Minibinder design against a bacterial NifU domain protein

The target is a bacterial NifU N-terminal domain-containing protein of the NIF system for FeS cluster assembly.

Target sequence: MSEEQVKTEEQIKQEMIDLLMEKITGGLSEKVIDYGNDPRNYGTLEKPDGYAKIKGPCGDTIEMFLKIRNDKIVDISYTTDGCITSHAAGSAATVMAKGQPVRECIKINQSSILEHLGGMPKDSEHCALLAAKTFHKALRDYAIGKKK

The site runs along a helical stretch near the target's N-terminus, where hydrophobic and charged side chains mix, and extends onto nearby helices and loops. The binder has 77 residues in three helices.

Starting binder: NLFKRIRKAKTREELEKEFRESMEELIDLAVEEYIKKFPFINSERAKRNLRRHAERQADYNFEELFEVFLERLRKAQ

Backbone model:
Amino acid sequence: MSEEQVKTEEQIKQEMIDLLMEKITGGLSEKVIDYGNDPRNYGTLEKPDGYAKIKGPCGDTIEMFLKIRNDKIVDISYTTDGCITSHAAGSAATVMAKGQPVRECIKINQSSILEHLGGMPKDSEHCALLAAKTFHKALRDYAIGKKK
Amino acid sequence: NLFKRIRKAKTREELEKEFRESMEELIDLAVEEYIKKFPFINSERAKRNLRRHAERQADYNFEELFEVFLERLRKAQ
């Protein structure tokens, strides 16, 4: 087997690998890919003013950590054990919420998260619902704690 | 290992069979490269879901992947 034939075979193999990597994100919007692969606000916050963790029916879990001052979300983070679409949904919810007055956060729901992300395949839309539910449960946690 | 089997194949049907049998290796390599590039996919659950999704996408796109593979083989001759 010639040295030139070996180089050509390795190039073809690498081209097939590159094509497969491109297909891994097939059917996902550019924004879903961006947020899922480079999520904003990933992580935890110490002593959050509001906290929630929900495991969805799909098995993915999203956590939300809120810091709230003068009824405004001054910091927010999320974690998830999900893949691209759960990261995208969780991250998008945090981007949409950060800096907003609590009263404006009613606008953050499954539909608005999906719209922000340019849509998702139908079988992935539940990730946006999970992110929205987790966010609003964290806000409810804040509201309950504030009444104490 | 793919090209060892490919060199023995004499028909399109034999080439397709060998390419299909090599798909698990190609998927493994693609997933490894993807995770290196985008390291936030870091839980074992997320990695398993990524691999399952990659397998589904490879299956959906198999004919396209195989046709590209054949075209690259032809150009190399």

Every structure and outcome here comes from computer prediction and an assessment of the modelled interface, not from measurement. Each round alters the template, the best design so far. Residues belong to the binder unless marked as the target's.

Round 1. The replacements are F3->Y in helix 1 and Q57->Y in helix 3. F3 lies against target E9 and I12, and Q57 against target K23. Predicted binding is about the same, so the template stays. Y3 meets target E9, E10 and K13, while Y57 keeps target K23, suggesting an even trade of contacts.

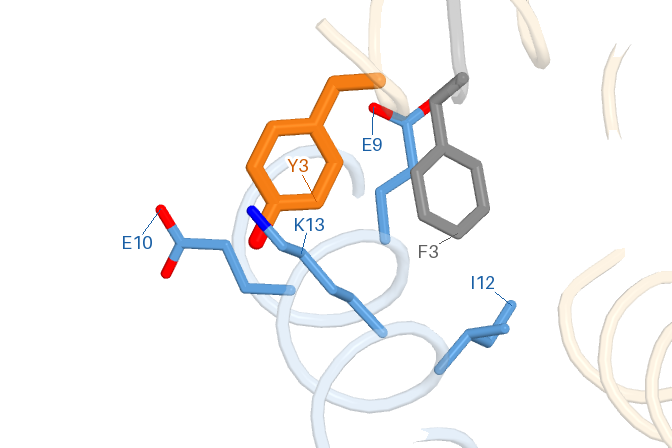
F3->Y beside target E9, E10, I12 and K13, with the old side chain gray, the new one orange and target residues blue. Throughout, dashed lines are the polar contacts of just the one model drawn; the text goes by what most predictions agree on, which may be fewer bonds.

Round 2. Y34->L in helix 2 joins R45->K, N49->F and F69->L in helix 3. Y34 covers target M21, I24 and T25; R45 forms a salt bridge with target D60; N49 grazes target D60 and C83; F69 meets target I12 and M16. The variant is predicted to bind about as well and is set aside. L34 keeps the tyrosine's partners, K45 and F49 reach target P39, and L69 retains only target M16. Gains may offset losses.

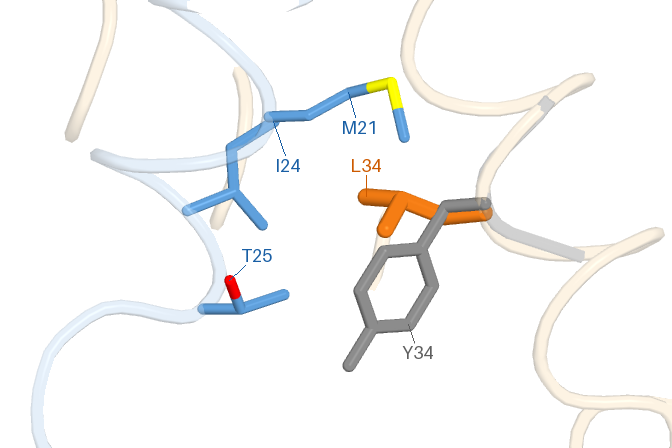
Y34->L near target M21, I24 and T25, with the old binder overlaid on the new pose.

Round 3. Helix 1 receives L2->F and F3->M. L2 has no consistent partner, and F3 touches target E9 and I12. The pair is predicted to bind better and enters the template. F2 rests on target K13, while M3 holds target E9. A ring against lysine's hydrocarbon stem plausibly helps, though neither replacement is tested alone.

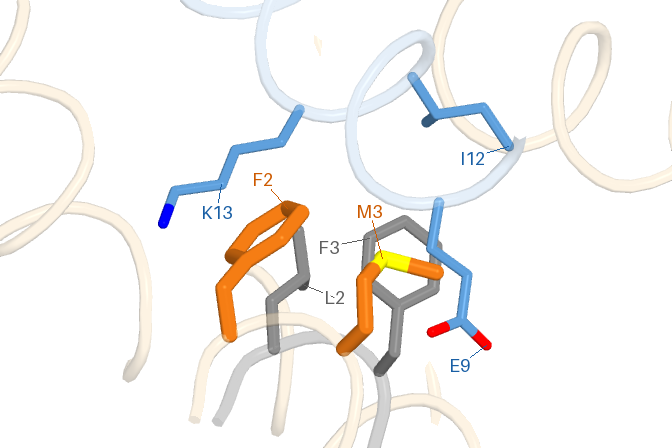
L2->F and F3->M beside target E9, I12 and K13.

Round 4. N61->H alters a helix 3 residue that leans on target K23. Predicted binding is worse, and N61 stays. H61 still meets that lysine, but F38, in the loop after helix 2, loses target I33, N37 and I84. The bulkier ring may disturb how the binder sits.

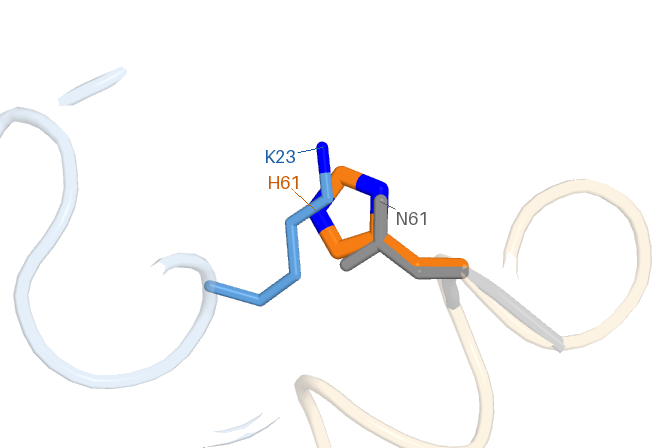
N61->H beside target K23, with the two binders superimposed.

Round 5. This round combines I27->Y, F38->N, R45->K and V68->L. I27 in helix 2 skims target L20; F38 contacts target I33, G36, N37 and I84; R45 pairs with target D60; V68 in helix 3 meets target L19. Predicted binding hardly changes, and none is kept. The binder repositions, with Y27 on target L20, L68 on target L19, N38 disengaged and K45 without the salt bridge. New helix 2 contacts may compensate for the loop's losses.

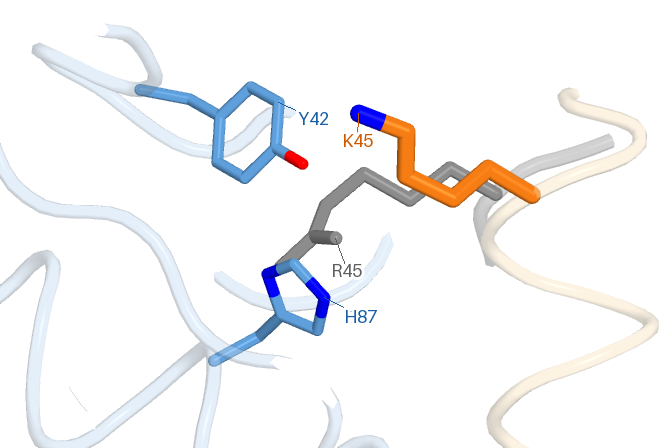
R45->K near target Y42 and H87, with the two binders superimposed.

Round 6. The replacements are L26->F, E33->D, F38->H and E64->W. In helix 2, L26 touches target M16 and E33 hydrogen-bonds to target Q14. F38 occupies the patch around target I33, and E64 in helix 3 pairs with target K23. The design is predicted to bind worse. F26 spreads across target K13, M16 and I17, H38 hydrogen-bonds to target N37, and W64 meets target L19 and K23. These gains probably fail to repay the lost salt bridge, loop packing and bond to target Q14.

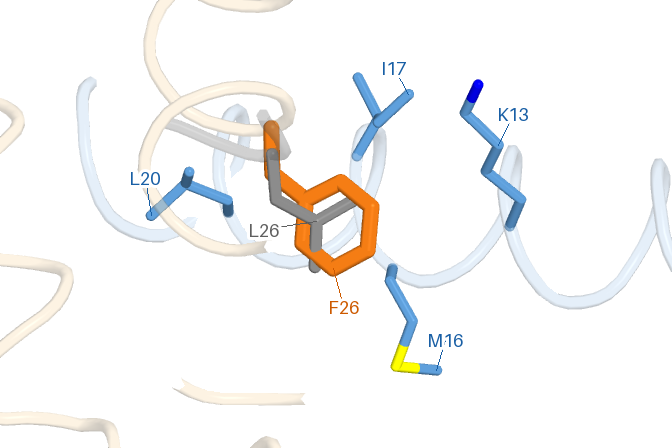
L26->F among target K13, M16, I17 and L20.

Round 7. R7->L in helix 1 accompanies L65->P in helix 3. R7 touches target M1 and forms a salt bridge with target E9, while L65 sits on target M16 and L19. Predicted binding is far worse. L7 disengages, and P65 keeps only target L19. Proline lacks the backbone NH that a helix needs, so distortion may compound the lost charge pair.

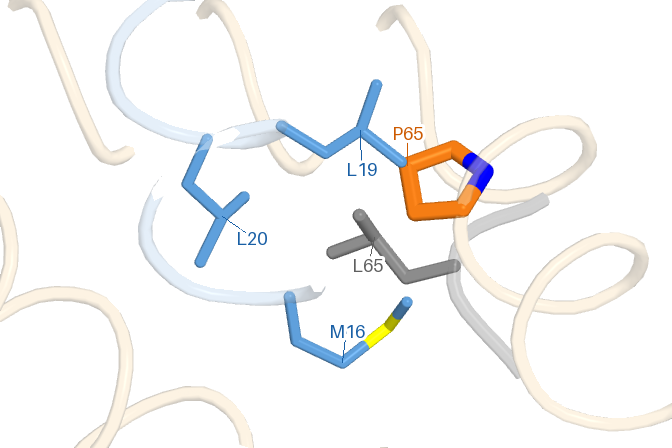
L65->P beside target M16, L19 and L20.

Round 8. A30->R, E33->V, R45->K and F69->W come together. A30 in helix 2 faces target L20 and M21, E33 bonds to target Q14, R45 pairs with target D60, and F69 covers target I12 and M16. This combination is predicted to bind far worse. The binder moves, leaving V33 and K45 without partners, R30 on target M21 and W69 on target M16. A long, charged arginine may fit poorly against this hydrophobic surface, but its effect is not isolated.

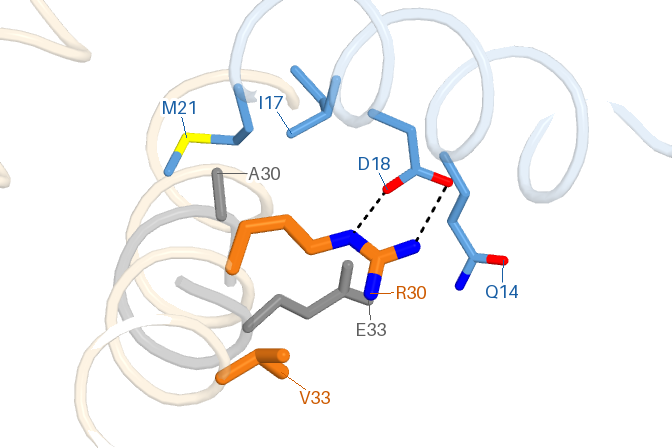
A30->R and E33->V near target Q14, I17, D18 and M21, with the two binders superimposed.

Round 9. A46->S changes a helix 3 residue in faint contact with target D81 and G82. The variant is predicted to bind worse. S46 only brushes target G82, and F38 loses target I33 and I84. As in round 4, looser loop packing may matter, since the local contacts explain little.

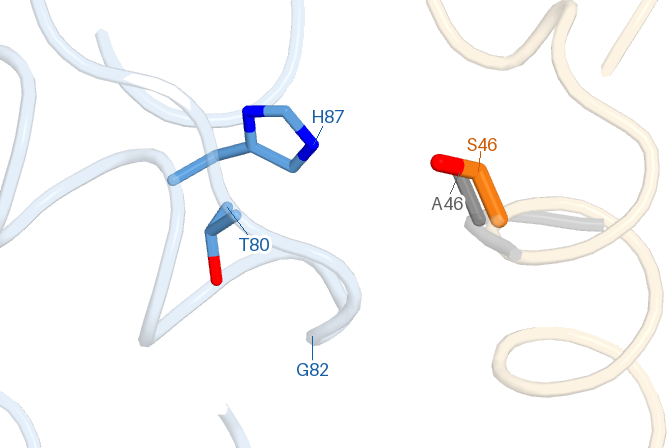
A46->S near target T80, G82 and H87, with the two binders superimposed.

Round 10. E33->Q is tried alone. E33 bonds to target Q14, touches target I17 and lies near the like-charged target D18. Predicted binding is essentially unchanged, and the round 3 template stands. Q33 keeps the hydrogen bond and meets target M21. Removing the charge repulsion seems insufficient by itself.

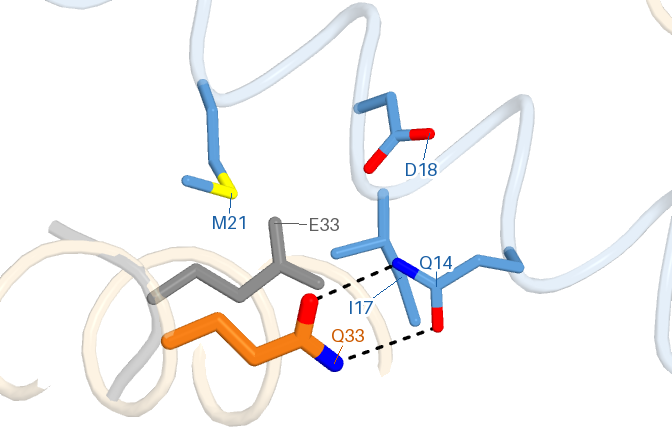
E33->Q among target Q14, I17, D18 and M21.

Round 11. Y34->K is paired with R45->E. Y34 lies across target M21, I24 and T25, and R45 forms its salt bridge with target D60. Binding is predicted to be worse. The binder settles differently: K34 hydrogen-bonds to target T25 but loses target I24, and E45 only skims target Y42 and H87. Either a charge on a largely hydrophobic patch or the reversed charge at position 45 could be responsible.

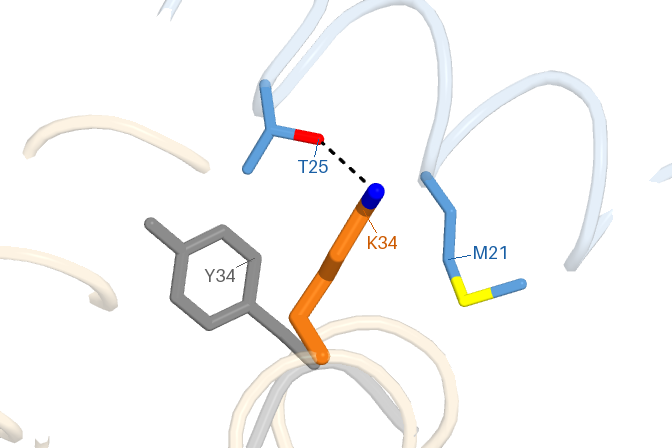
Y34->K beside target M21 and T25, with the two binders superimposed.

Round 12. The replacements are E33->Q, Y34->L, F38->Y and R52->M. E33 bonds to target Q14, Y34 covers target M21, I24 and T25, and F38 meets target I33, G36, N37 and I84. R52 in helix 3 has no regular partner. The design is predicted to bind better and becomes the template. Q33 keeps the hydrogen bond, L34 keeps the patch, and M52 stays free. Y38 now meets target E30 and I33, and nearby F40 moves onto target E30, I33 and D34. The rearranged loop may underlie the gain, though no single replacement can be credited.

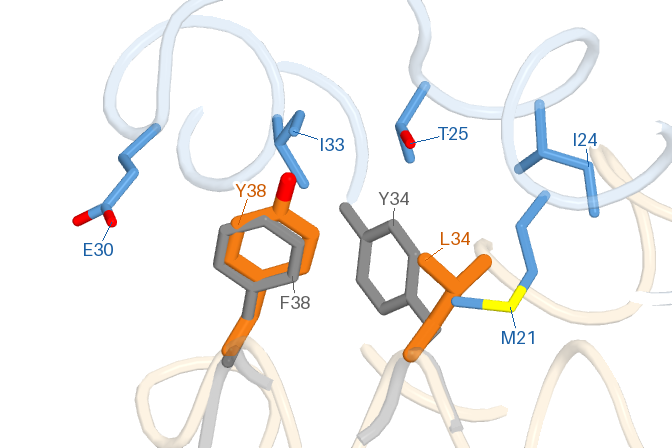
F38->Y and Y34->L near target M21, I24, T25, E30 and I33, with the two binders superimposed.

Round 13. A46->Q and R72->P fall at opposite ends of helix 3. A46 now touches target D38, while R72 rests on target I12 and pairs with target E15. The result is far worse predicted binding. Q46 reaches target N37 and D38, and P72 keeps target I12 without the salt bridge. That loss and helix strain are likely causes, though Q46 may contribute.

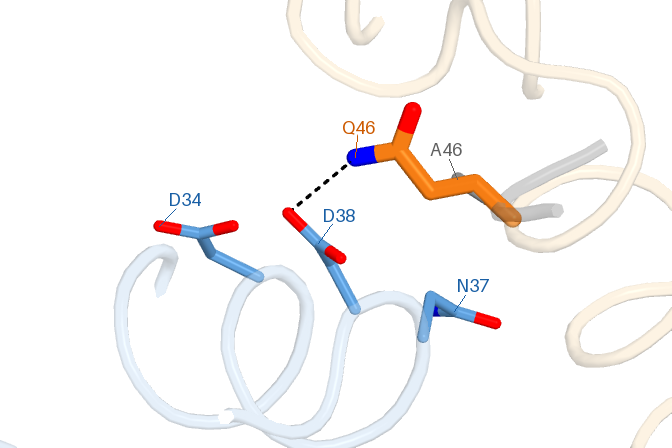
A46->Q beside target D34, N37 and D38.

Round 14. A30->S adds a hydroxyl where alanine faces target L20. The variant is predicted to bind about equally well, so A30 remains. S30 holds the same contact, and L26 regains target M16. Serine is apparently small enough to fit.

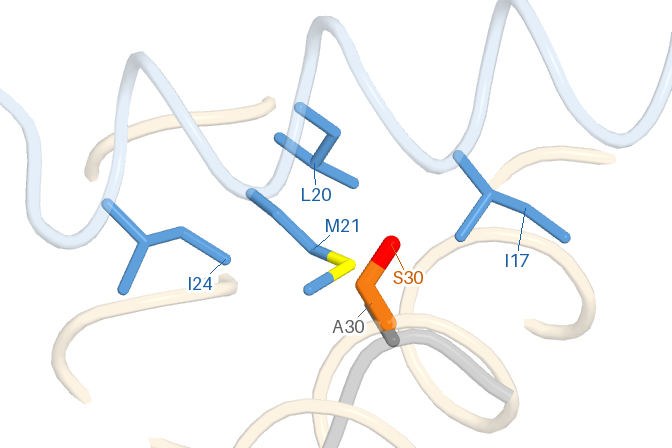
A30->S among target I17, L20, M21 and I24.

Round 15. This round makes Q33->F, I41->P, E64->D and R72->A. Q33 bonds to target Q14, and loop residue I41 grazes target I33. E64 and R72 form salt bridges with target K23 and E15, respectively. Predicted binding worsens. F33 touches target M21, P41 target D38 and A72 target I12, while the shorter D64 scarcely reaches target K23. Losing the hydrogen bond and both charge pairs probably outweighs any gain.

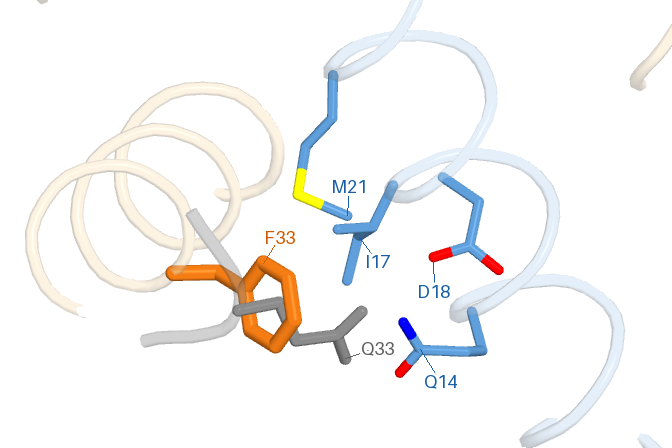
Q33->F among target Q14, I17, D18 and M21.

Round 16. M3->S and F40->I accompany A58->I and L73->R in helix 3. M3 touches target E9, and F40 covers target E30, I33 and D34. A58 and L73 just reach target L20 and I12, respectively. The design is predicted to bind far worse. I58 settles on target L20, but S3, I40 and R73 have no lasting contacts, and F2 and R7 lose theirs. Weakening helix 1 and the loop together probably loosens both ends of the interface.

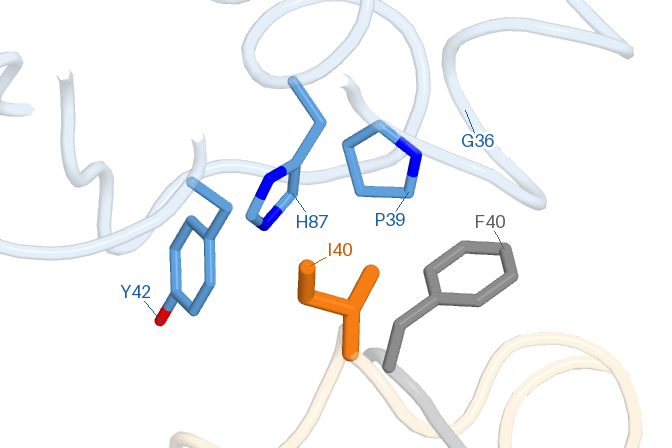
F40->I near target G36, P39, Y42 and H87, with the two binders superimposed.

Round 17. N49->F is made alone on the round 12 template, where N49 lies against target N37 and hydrogen-bonds to its backbone. The variant is predicted to bind better and is kept. F49 spans target N37, P39 and Y42, so contact with the proline and tyrosine rings seems worth more than the hydrogen bond. Round 2 includes this replacement without a gain, perhaps because its companions or the earlier loop arrangement mask the benefit.

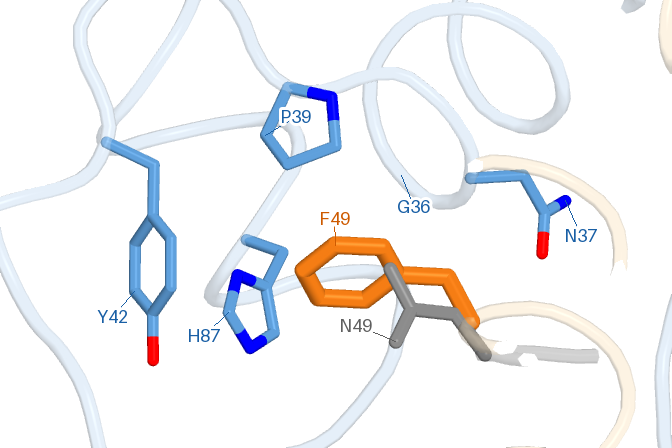
N49->F among target G36, N37, P39, Y42 and H87.

The round 17 design is the best overall, carrying L2->F, F3->M, E33->Q, Y34->L, F38->Y, N49->F and R52->M. It is predicted to bind far better than the starting binder, and its interface is modelled with confidence.

Final binder: NFMKRIRKAKTREELEKEFRESMEELIDLAVEQLIKKYPFINSERAKRFLRMHAERQADYNFEELFEVFLERLRKAQ

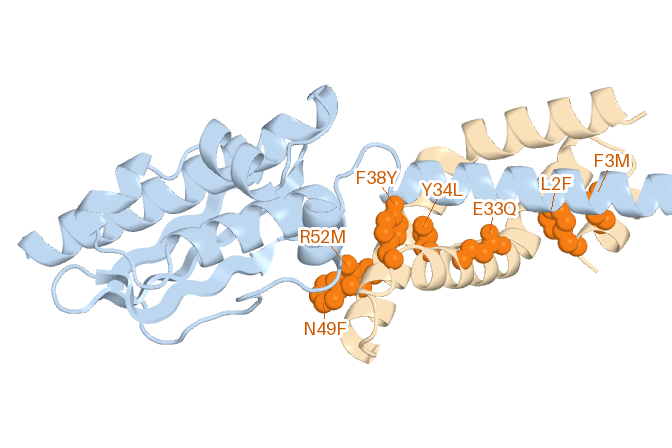
The final complex, with the target pale blue, the binder pale orange and side chains that differ from the start as orange spheres.

The predictions favor a hydrophobic face against target I12, M16, I17, L19, L20, M21 and I24, supplied by binder F19, L26, L29, A30, L34, A54, L65, V68 and F69. Position 30 appears to suit a small side chain, and position 34 accepts leucine or tyrosine. Around this face, the favored designs keep charge pairs from R7 to target E9, E25 to target K13, E64 to target K23 and R72 to target E15, with glutamine or glutamate at position 33 bonding to target Q14.

Toward the edges, the predictions favor aromatic rings: F2 on target K13, Y38 and F40 around target I33, and F49 against target P39 and Y42. Only F49 shows its benefit in isolation. R45 ends up paired with target D38, although earlier variants tolerate lysine there. The predictions argue against H61 and S46 and, on the less direct evidence of combined replacements, against proline in helix 3, positive charge at positions 30 and 34, and stripping contacts from helix 1 and the loop together.